Side-chain changes in a minibinder against dTDP-4-dehydrorhamnose 3,5-epimerase

The target was dTDP-4-dehydrorhamnose 3,5-epimerase from Pseudomonadota.

Target sequence: MKFIKCTLNDVKIIYPTVYHDKRGFFLEGFNEKKYQELLGVSGFVQDNISFSMKNVLRGMHFQKRFPQGKLVQVLYGSIYDVIVDLRKDSSTYLMWEGFHLDAREHAQLWVPPGFAHGFLTLSDSVYFTYKCTEYYRPLDECCLLWSDPEINIDWPIPNGELIVSEKDANGLFIKDFM

Starting binder sequence: MRIVVIVLRRRDGRRREDEGEADGALRVELYPLEDPDIEEALRRAEEFRRDPAVAAVLVVVRSDGPPLEPELSA

Predicted structure:
């Protein structure tokens, strides 16, 4: 297992060890002992899976009182994944970082608790999964507007129609969380 | 905005199509874009992926700040 430390505080890209043969590949997608030690977390309690078509934008999501750490992976297709540091004591507070994640590299993105998270699908079909350190809590879920002008995320907006849920299209400005 | 294409390259002459264990020794190569263009970064990433000596390619885009200096750790 190899990893890269990213610019935003505590963010990592993890590359599992991949074993190839003539049938395809095998990798250890998660190992509780290795990942808890590497990430400094007490555990993962929930796994989520989504399927999305091309030009779908989801985000920017976070939980306020019960923040989630997320171990993110694309299992099929490619996305532009974006994170925003919302931790007021962080030296990277309100900075954002975007990652082109392609399932062919098997990369896993560690998004620490206190980050907002979203993505734009780039391929025709995307199977996306993530492990959470905290349960989904619908009354604690917040949505930061993906197009917030102060955060000013640079998205590779498609030439075709962008697909955004009503909830995500009506996300709040960063100033409304401050 | 800053963009860097990060390439993980095999050092030992191993190729993507080779059977067997995971990639052994990897080298991190950084290719910052002078003109930030996400579409150009994606095109460059696909070019790198065609090289069988390339184990992984990552495009990182971020708000302005200090130069990105990622290191591969085990």
């Amino acid at each position: 297992m190899k990893f890269i430390k990213c610019t935003l505080n505590d963010v990592k890209i993890i590359y599992p060890t991949v074993y190839h043969d003539k049938r395809g590949f095998f990798l250890e997608g998660f190992n509780e002992k290795k990942y808890q030690e590497l990430l400094g977390v007490s555990g993962f309690v929930q796994d989520n899976i989504s399927f999305s078509m091309k030009n779908v934008l989801r985000g920017m999501h976070f939980q306020k009182r019960f923040p989630q750490g997320k171990l993110v992976q694309v299992l099929y297709g490619s996305i532009y994944d974006v994170i925003v540091d919302l931790r007021k004591d962080s030296s990277t507070y309100l900075m954002w970082e975007g990652f082109h994640l392609d399932a062919r590299e098997h990369a896993q993105l560690w998004v620490p608790p206190g980050f907002a998270h979203g993505f734009l699908t780039l391929s025709d079909s995307v199977y996306f999964t993530y492990k959470c350190t905290e349960y989904y809590r619908p009354l604690d879920e917040c949505c930061l507007l993906w197009s917030d002008p102060e955060i000013n995320i640079d998205w590779p907006i498609p030439n075709g129609e962008l697909i955004v849920s009503e909830k995500d299209a009506n996300g709040l400005f960063i100033k409304d969380f401050m | 905005m800053r963009i860097v294409v990060i390439v993980l390259r095999r050092r030992d002459g191993r190729r993507r199509e080779d059977e067997g264990e995971a990639d052994g020794a990897l080298r991190v190569e950084l290719y910052p874009l002078e003109d930030p263009d996400i579409e150009e970064a994606l095109r460059r990433a696909e070019e790198f992926r065609r090289d069988p000596a390339v184990a992984a390619v990552l495009v990182v885009v971020r708000s302005d700040g200090p130069p990105l200096e990622p290191e591969l750790s085990a």

All structures and outcomes described here were predicted by computer, and none was tested by experiment.

1. The mutant R49D/L68G ranked far worse than the starting design. Binder Arg49, on a helix, had formed a salt bridge with target Glu105 and packed against target Asp102, while binder Leu68 had rested on target Thr7. The mutant could not be placed reliably on the target. An aspartate facing two acidic residues may have been repelled, but losing the leucine could also have contributed.

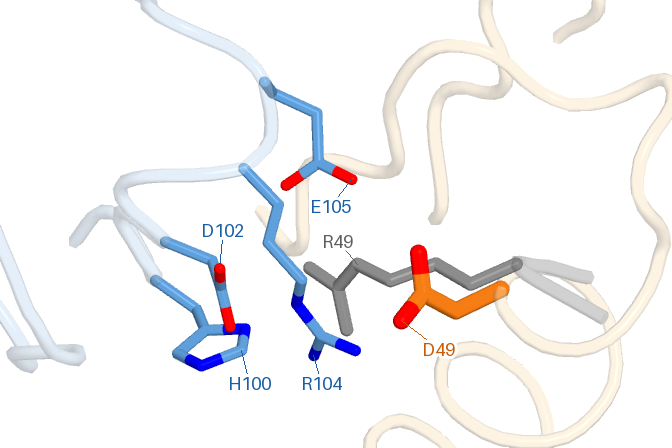
R49D overlaid on the earlier pose, with the old side chain gray, the new one orange, and target His100, Asp102, Arg104 and Glu105 blue. Here and below, any dashes link polar atoms that lie close in one sampled model; only those that persist from model to model count as bonds in the text.

2. E19D/A53Q ranked about the same as the starting design and was set aside. The binder's loop residue Glu19 had packed against target Asp21 and Lys22, whereas the shorter aspartate only grazed target His20. Neither alanine nor glutamine at binder position 53 made a consistent contact.

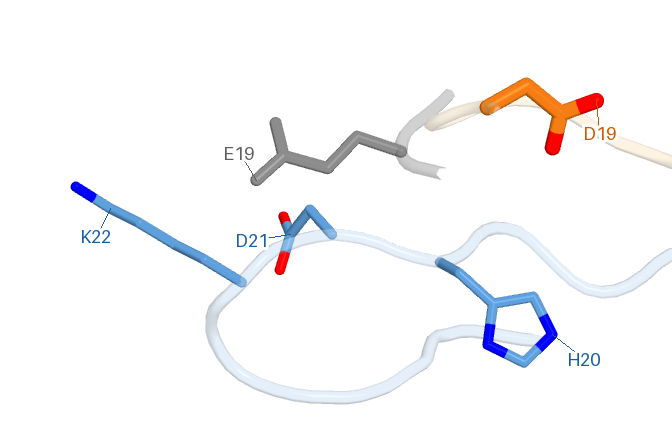
E19D beside target His20, Asp21 and Lys22.

3. E19D/L42V ranked better and became the best design so far. Binder Val42 packed on target His100 as leucine had, and binder Asp19 only brushed the target loop. Elsewhere, binder Ile38 gained packing on target Tyr80, and binder Glu71 a salt bridge with target Lys5. The smaller valine may have let the helix settle differently, although it was never tested alone.

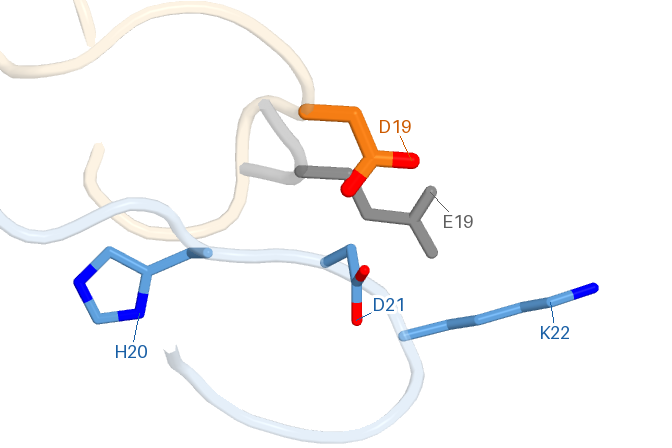
E19D with the target loop residues His20, Asp21 and Lys22.

4. With V28M added, the design ranked better again, and the change was kept. The binder's strand residue Val28 had made no consistent contact, but the longer, flexible methionine just reached target Ile4. Binder Glu71 exchanged its salt bridge with target Lys5 for a backbone hydrogen bond, and binder Ser73 gained a hydrogen bond to the backbone of target Phe3. These adjustments may have mattered as much as the light hydrophobic contact.

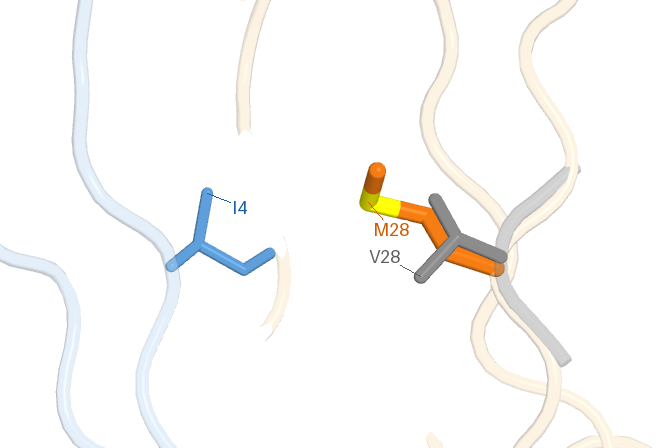
V28M next to target Ile4.

5. A22G/A74E also ranked better, and both changes were carried forward. Binder Ala22 had packed on target Tyr19, and the backbone of binder Ala74 had hydrogen-bonded to target Lys2. Their replacements made only glancing contacts, but binder Asp19 now packed on target His20 and hydrogen-bonded to it, including backbone to backbone. Glycine's flexibility may have permitted this fit, though the two changes were not separated.

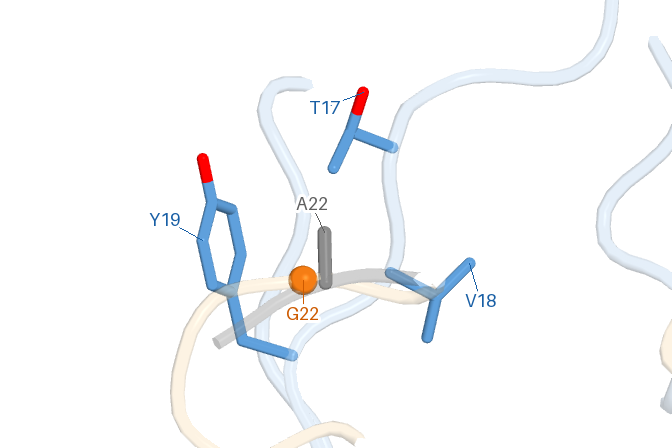
A22G alongside target Thr17, Val18 and Tyr19.

6. R49E/E74D ranked worse than the best design so far. Binder Glu49 formed a salt bridge with target Arg104 in place of arginine's bridge to target Glu105, but brought negative charge close to target Asp102 and Glu105. Binder Asp74 paired with target Lys2, while binder Asp23 lost that same pairing. The salt bridges were thus exchanged, and repulsion between acidic groups plausibly tipped the balance, as might the loss of binder Asp19's hydrogen bonds.

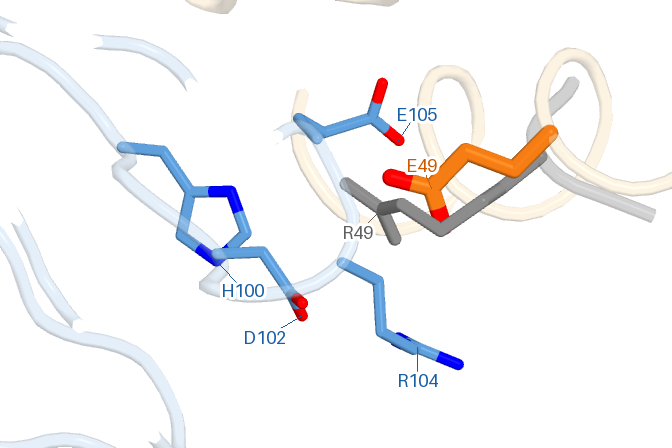
R49E among target His100, Asp102, Arg104 and Glu105.

7. S63K left the ranking essentially unchanged and was not kept. Binder Ser63 had packed on target Trp96 and hydrogen-bonded to its backbone. Lysine retained only the packing, which suggested that those hydrogen bonds were dispensable or that its long side chain compensated for them.

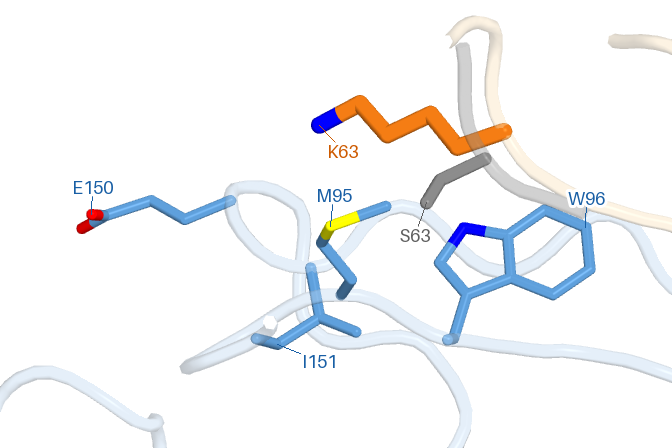
S63K near target Met95, Trp96, Glu150 and Ile151.

8. The mutant L8Y/L58A ranked far worse. The two binder leucines had covered a largely hydrophobic surface on the target's strands, Leu8 against target Ile4 and Tyr15, and Leu58 against target Ile13 and Phe99. No dependable arrangement of the complex emerged for the mutant. Alanine could have left a cavity, tyrosine could have crowded its neighbours, or both.

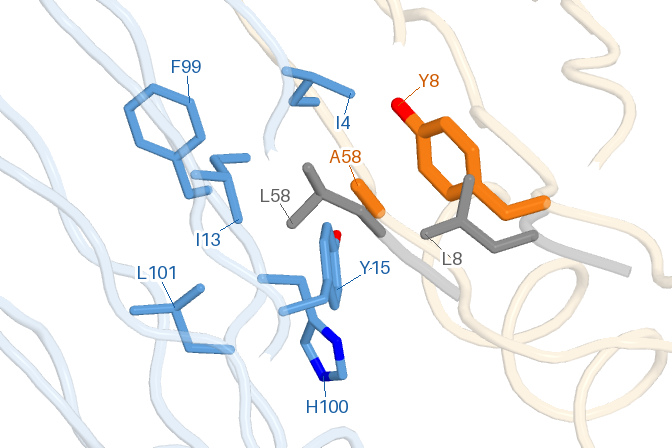
L8Y/L58A with target Ile4, Ile13, Tyr15 and Phe99.

9. L58Q/S73R ranked worse. Binder Gln58 still packed on target Ile13 and added hydrogen bonds to target Tyr15 and the His100 backbone, but lost target Phe99. Binder Arg73 preserved serine's backbone pairing with target Phe3 while placing positive charge near target Lys5. The new hydrogen bonds apparently did not offset the lost hydrophobic contact, the repulsion, or their combination.

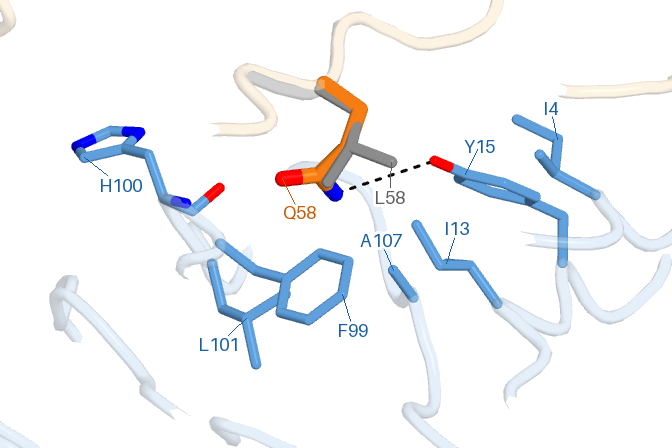
L58Q amid target Ile13, Tyr15, Phe99 and His100.

10. Introducing A55F/R62M also gave a design that ranked worse. Binder Ala55 had scarcely reached target Glu105, and phenylalanine found packing on target Tyr15. Binder Met62 lay against target Thr7 and Glu97 as arginine had, but lacked its hydrogen bond to Thr7. The binder's Asp19 and Asp23 also lost backbone hydrogen bonds to the target, so the polar losses may have outweighed the added aromatic contact.

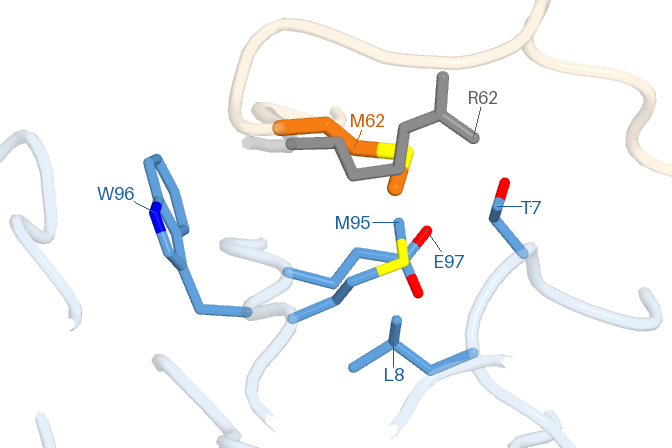
R62M beside target Thr7, Met95, Trp96 and Glu97.

11. The single change V60H ranked worse. Like valine, binder His60 packed on target Glu97 and Phe99, and it added a hydrogen bond to Glu97. However, binder Leu8 lost contact with target Ile4, and binder Glu71 lost its backbone bond to target Lys5. The larger, more polar ring probably disturbed the surrounding fit.

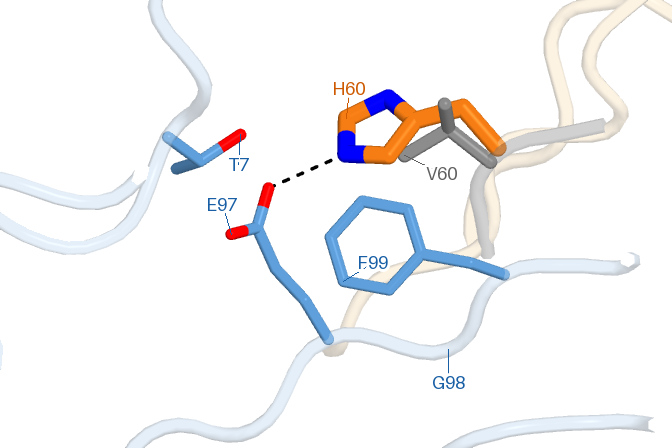
V60H with target Thr7, Glu97, Gly98 and Phe99.

12. R49S/L58F ranked far worse. Binder Ser49 only brushed target Glu105, without arginine's salt bridge. Binder Phe58 kept target Ile13 and reached target Ile4 and Ala107, but left target Phe99, while binder Leu8 lost its own contact with Ile4. Either the missing charge pair or an oversized ring could have been responsible.

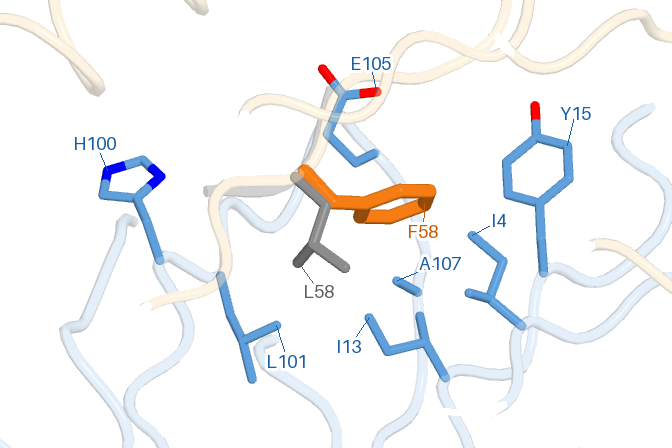
L58F among target Ile4, Ile13, Tyr15 and Ala107.

13. D23P ranked about level with the best design so far and was not adopted. Binder Asp23 had made a salt bridge with target Lys2 and a backbone hydrogen bond with target Val18. Proline, which has neither a charge nor a backbone NH, only skimmed target Thr17 and Val18. The lost bonds may have contributed little, or new packing of binder Glu74 on target Lys2 may have compensated.

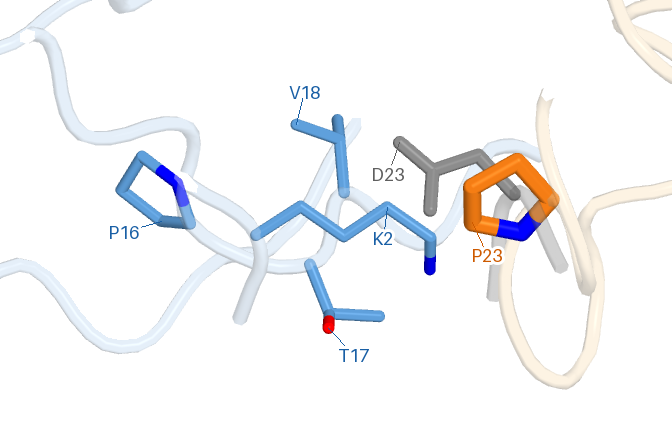
D23P near target Lys2, Pro16, Thr17 and Val18.

14. With G22Y/S63I, the design ranked far worse. Binder Tyr22, like glycine, made only faint contact, but hydrogen bonding to target His20 shifted from binder Asp19 to the backbone of binder Gly20. Binder Ile63 packed on target Trp96 without serine's hydrogen bonds. Since lysine had lost those bonds without penalty, the altered loop or isoleucine's branched shape seemed a likelier cause.

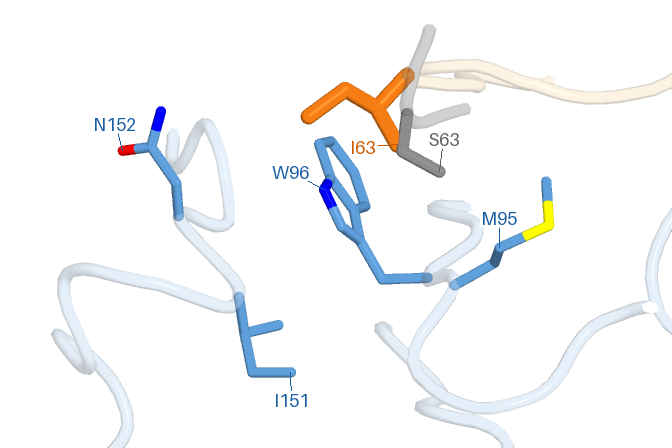
S63I beside target Met95, Trp96, Ile151 and Asn152.

15. V59Q ranked far worse. Binder Gln59 retained valine's packing and backbone hydrogen bond with target His100, so its own contacts did not explain the drop. Elsewhere, the binder's Leu8, Ile38 and Val42 lost their packing on target Ile4, Tyr80 and His100, respectively. A compact, strand-favouring valine may have supported the wider interface in a way that the longer, polar glutamine could not.

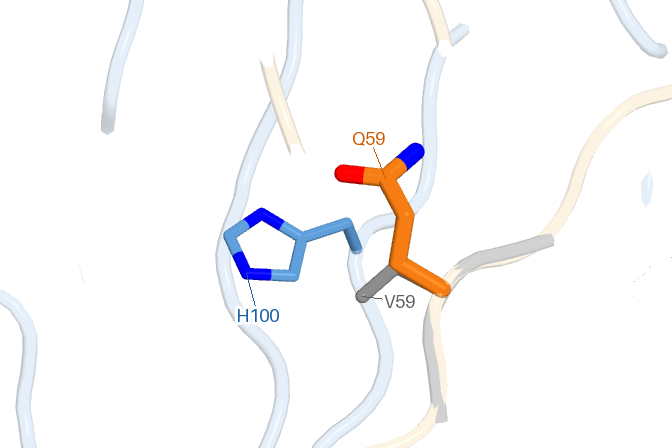
V59Q next to target His100.

The best design overall was mutant 5, which had accumulated E19D/A22G/V28M/L42V/A74E. It ranked far better than the starting design, and its interface was predicted with confidence.

Final binder sequence: MRIVVIVLRRRDGRRREDDGEGDGALRMELYPLEDPDIEEAVRRAEEFRRDPAVAAVLVVVRSDGPPLEPELSE

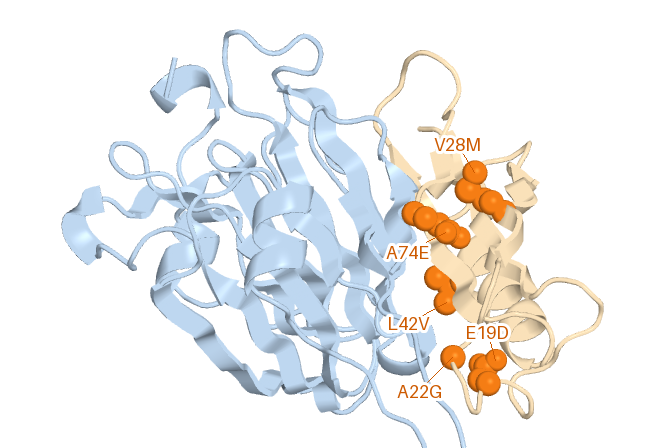
The whole final complex, with the target pale blue, the binder pale orange, and side chains that differ from the start as orange spheres.

The predictions favoured a binder that paired its backbone with the target's strands: binder Val59 and Val61 with target His100 and Gly98, and binder Glu71 and Ser73 with target Lys5 and Phe3. Around these pairings they favoured aliphatic side chains, with the binder's Leu8, Met28, Leu58 and Val60 covering target Ile4, Ile13, Tyr15 and Phe99. Single changes gave the clearest support for methionine at binder position 28 and valine at 59 and 60.

On evidence from paired changes, the predictions also favoured binder Arg49 facing target Asp102 and Glu105, binder Val42 on target His100, and a binder loop containing Asp19 and Gly22 beside target His20. Binder positions 23 and 63 tolerated proline and lysine, respectively. The changes to avoid, as modelled, were larger polar residues at binder positions 59 and 60 and, less certainly, replacing Leu58 or removing the positive charge at 49, even when a new hydrogen bond or salt bridge appeared in return.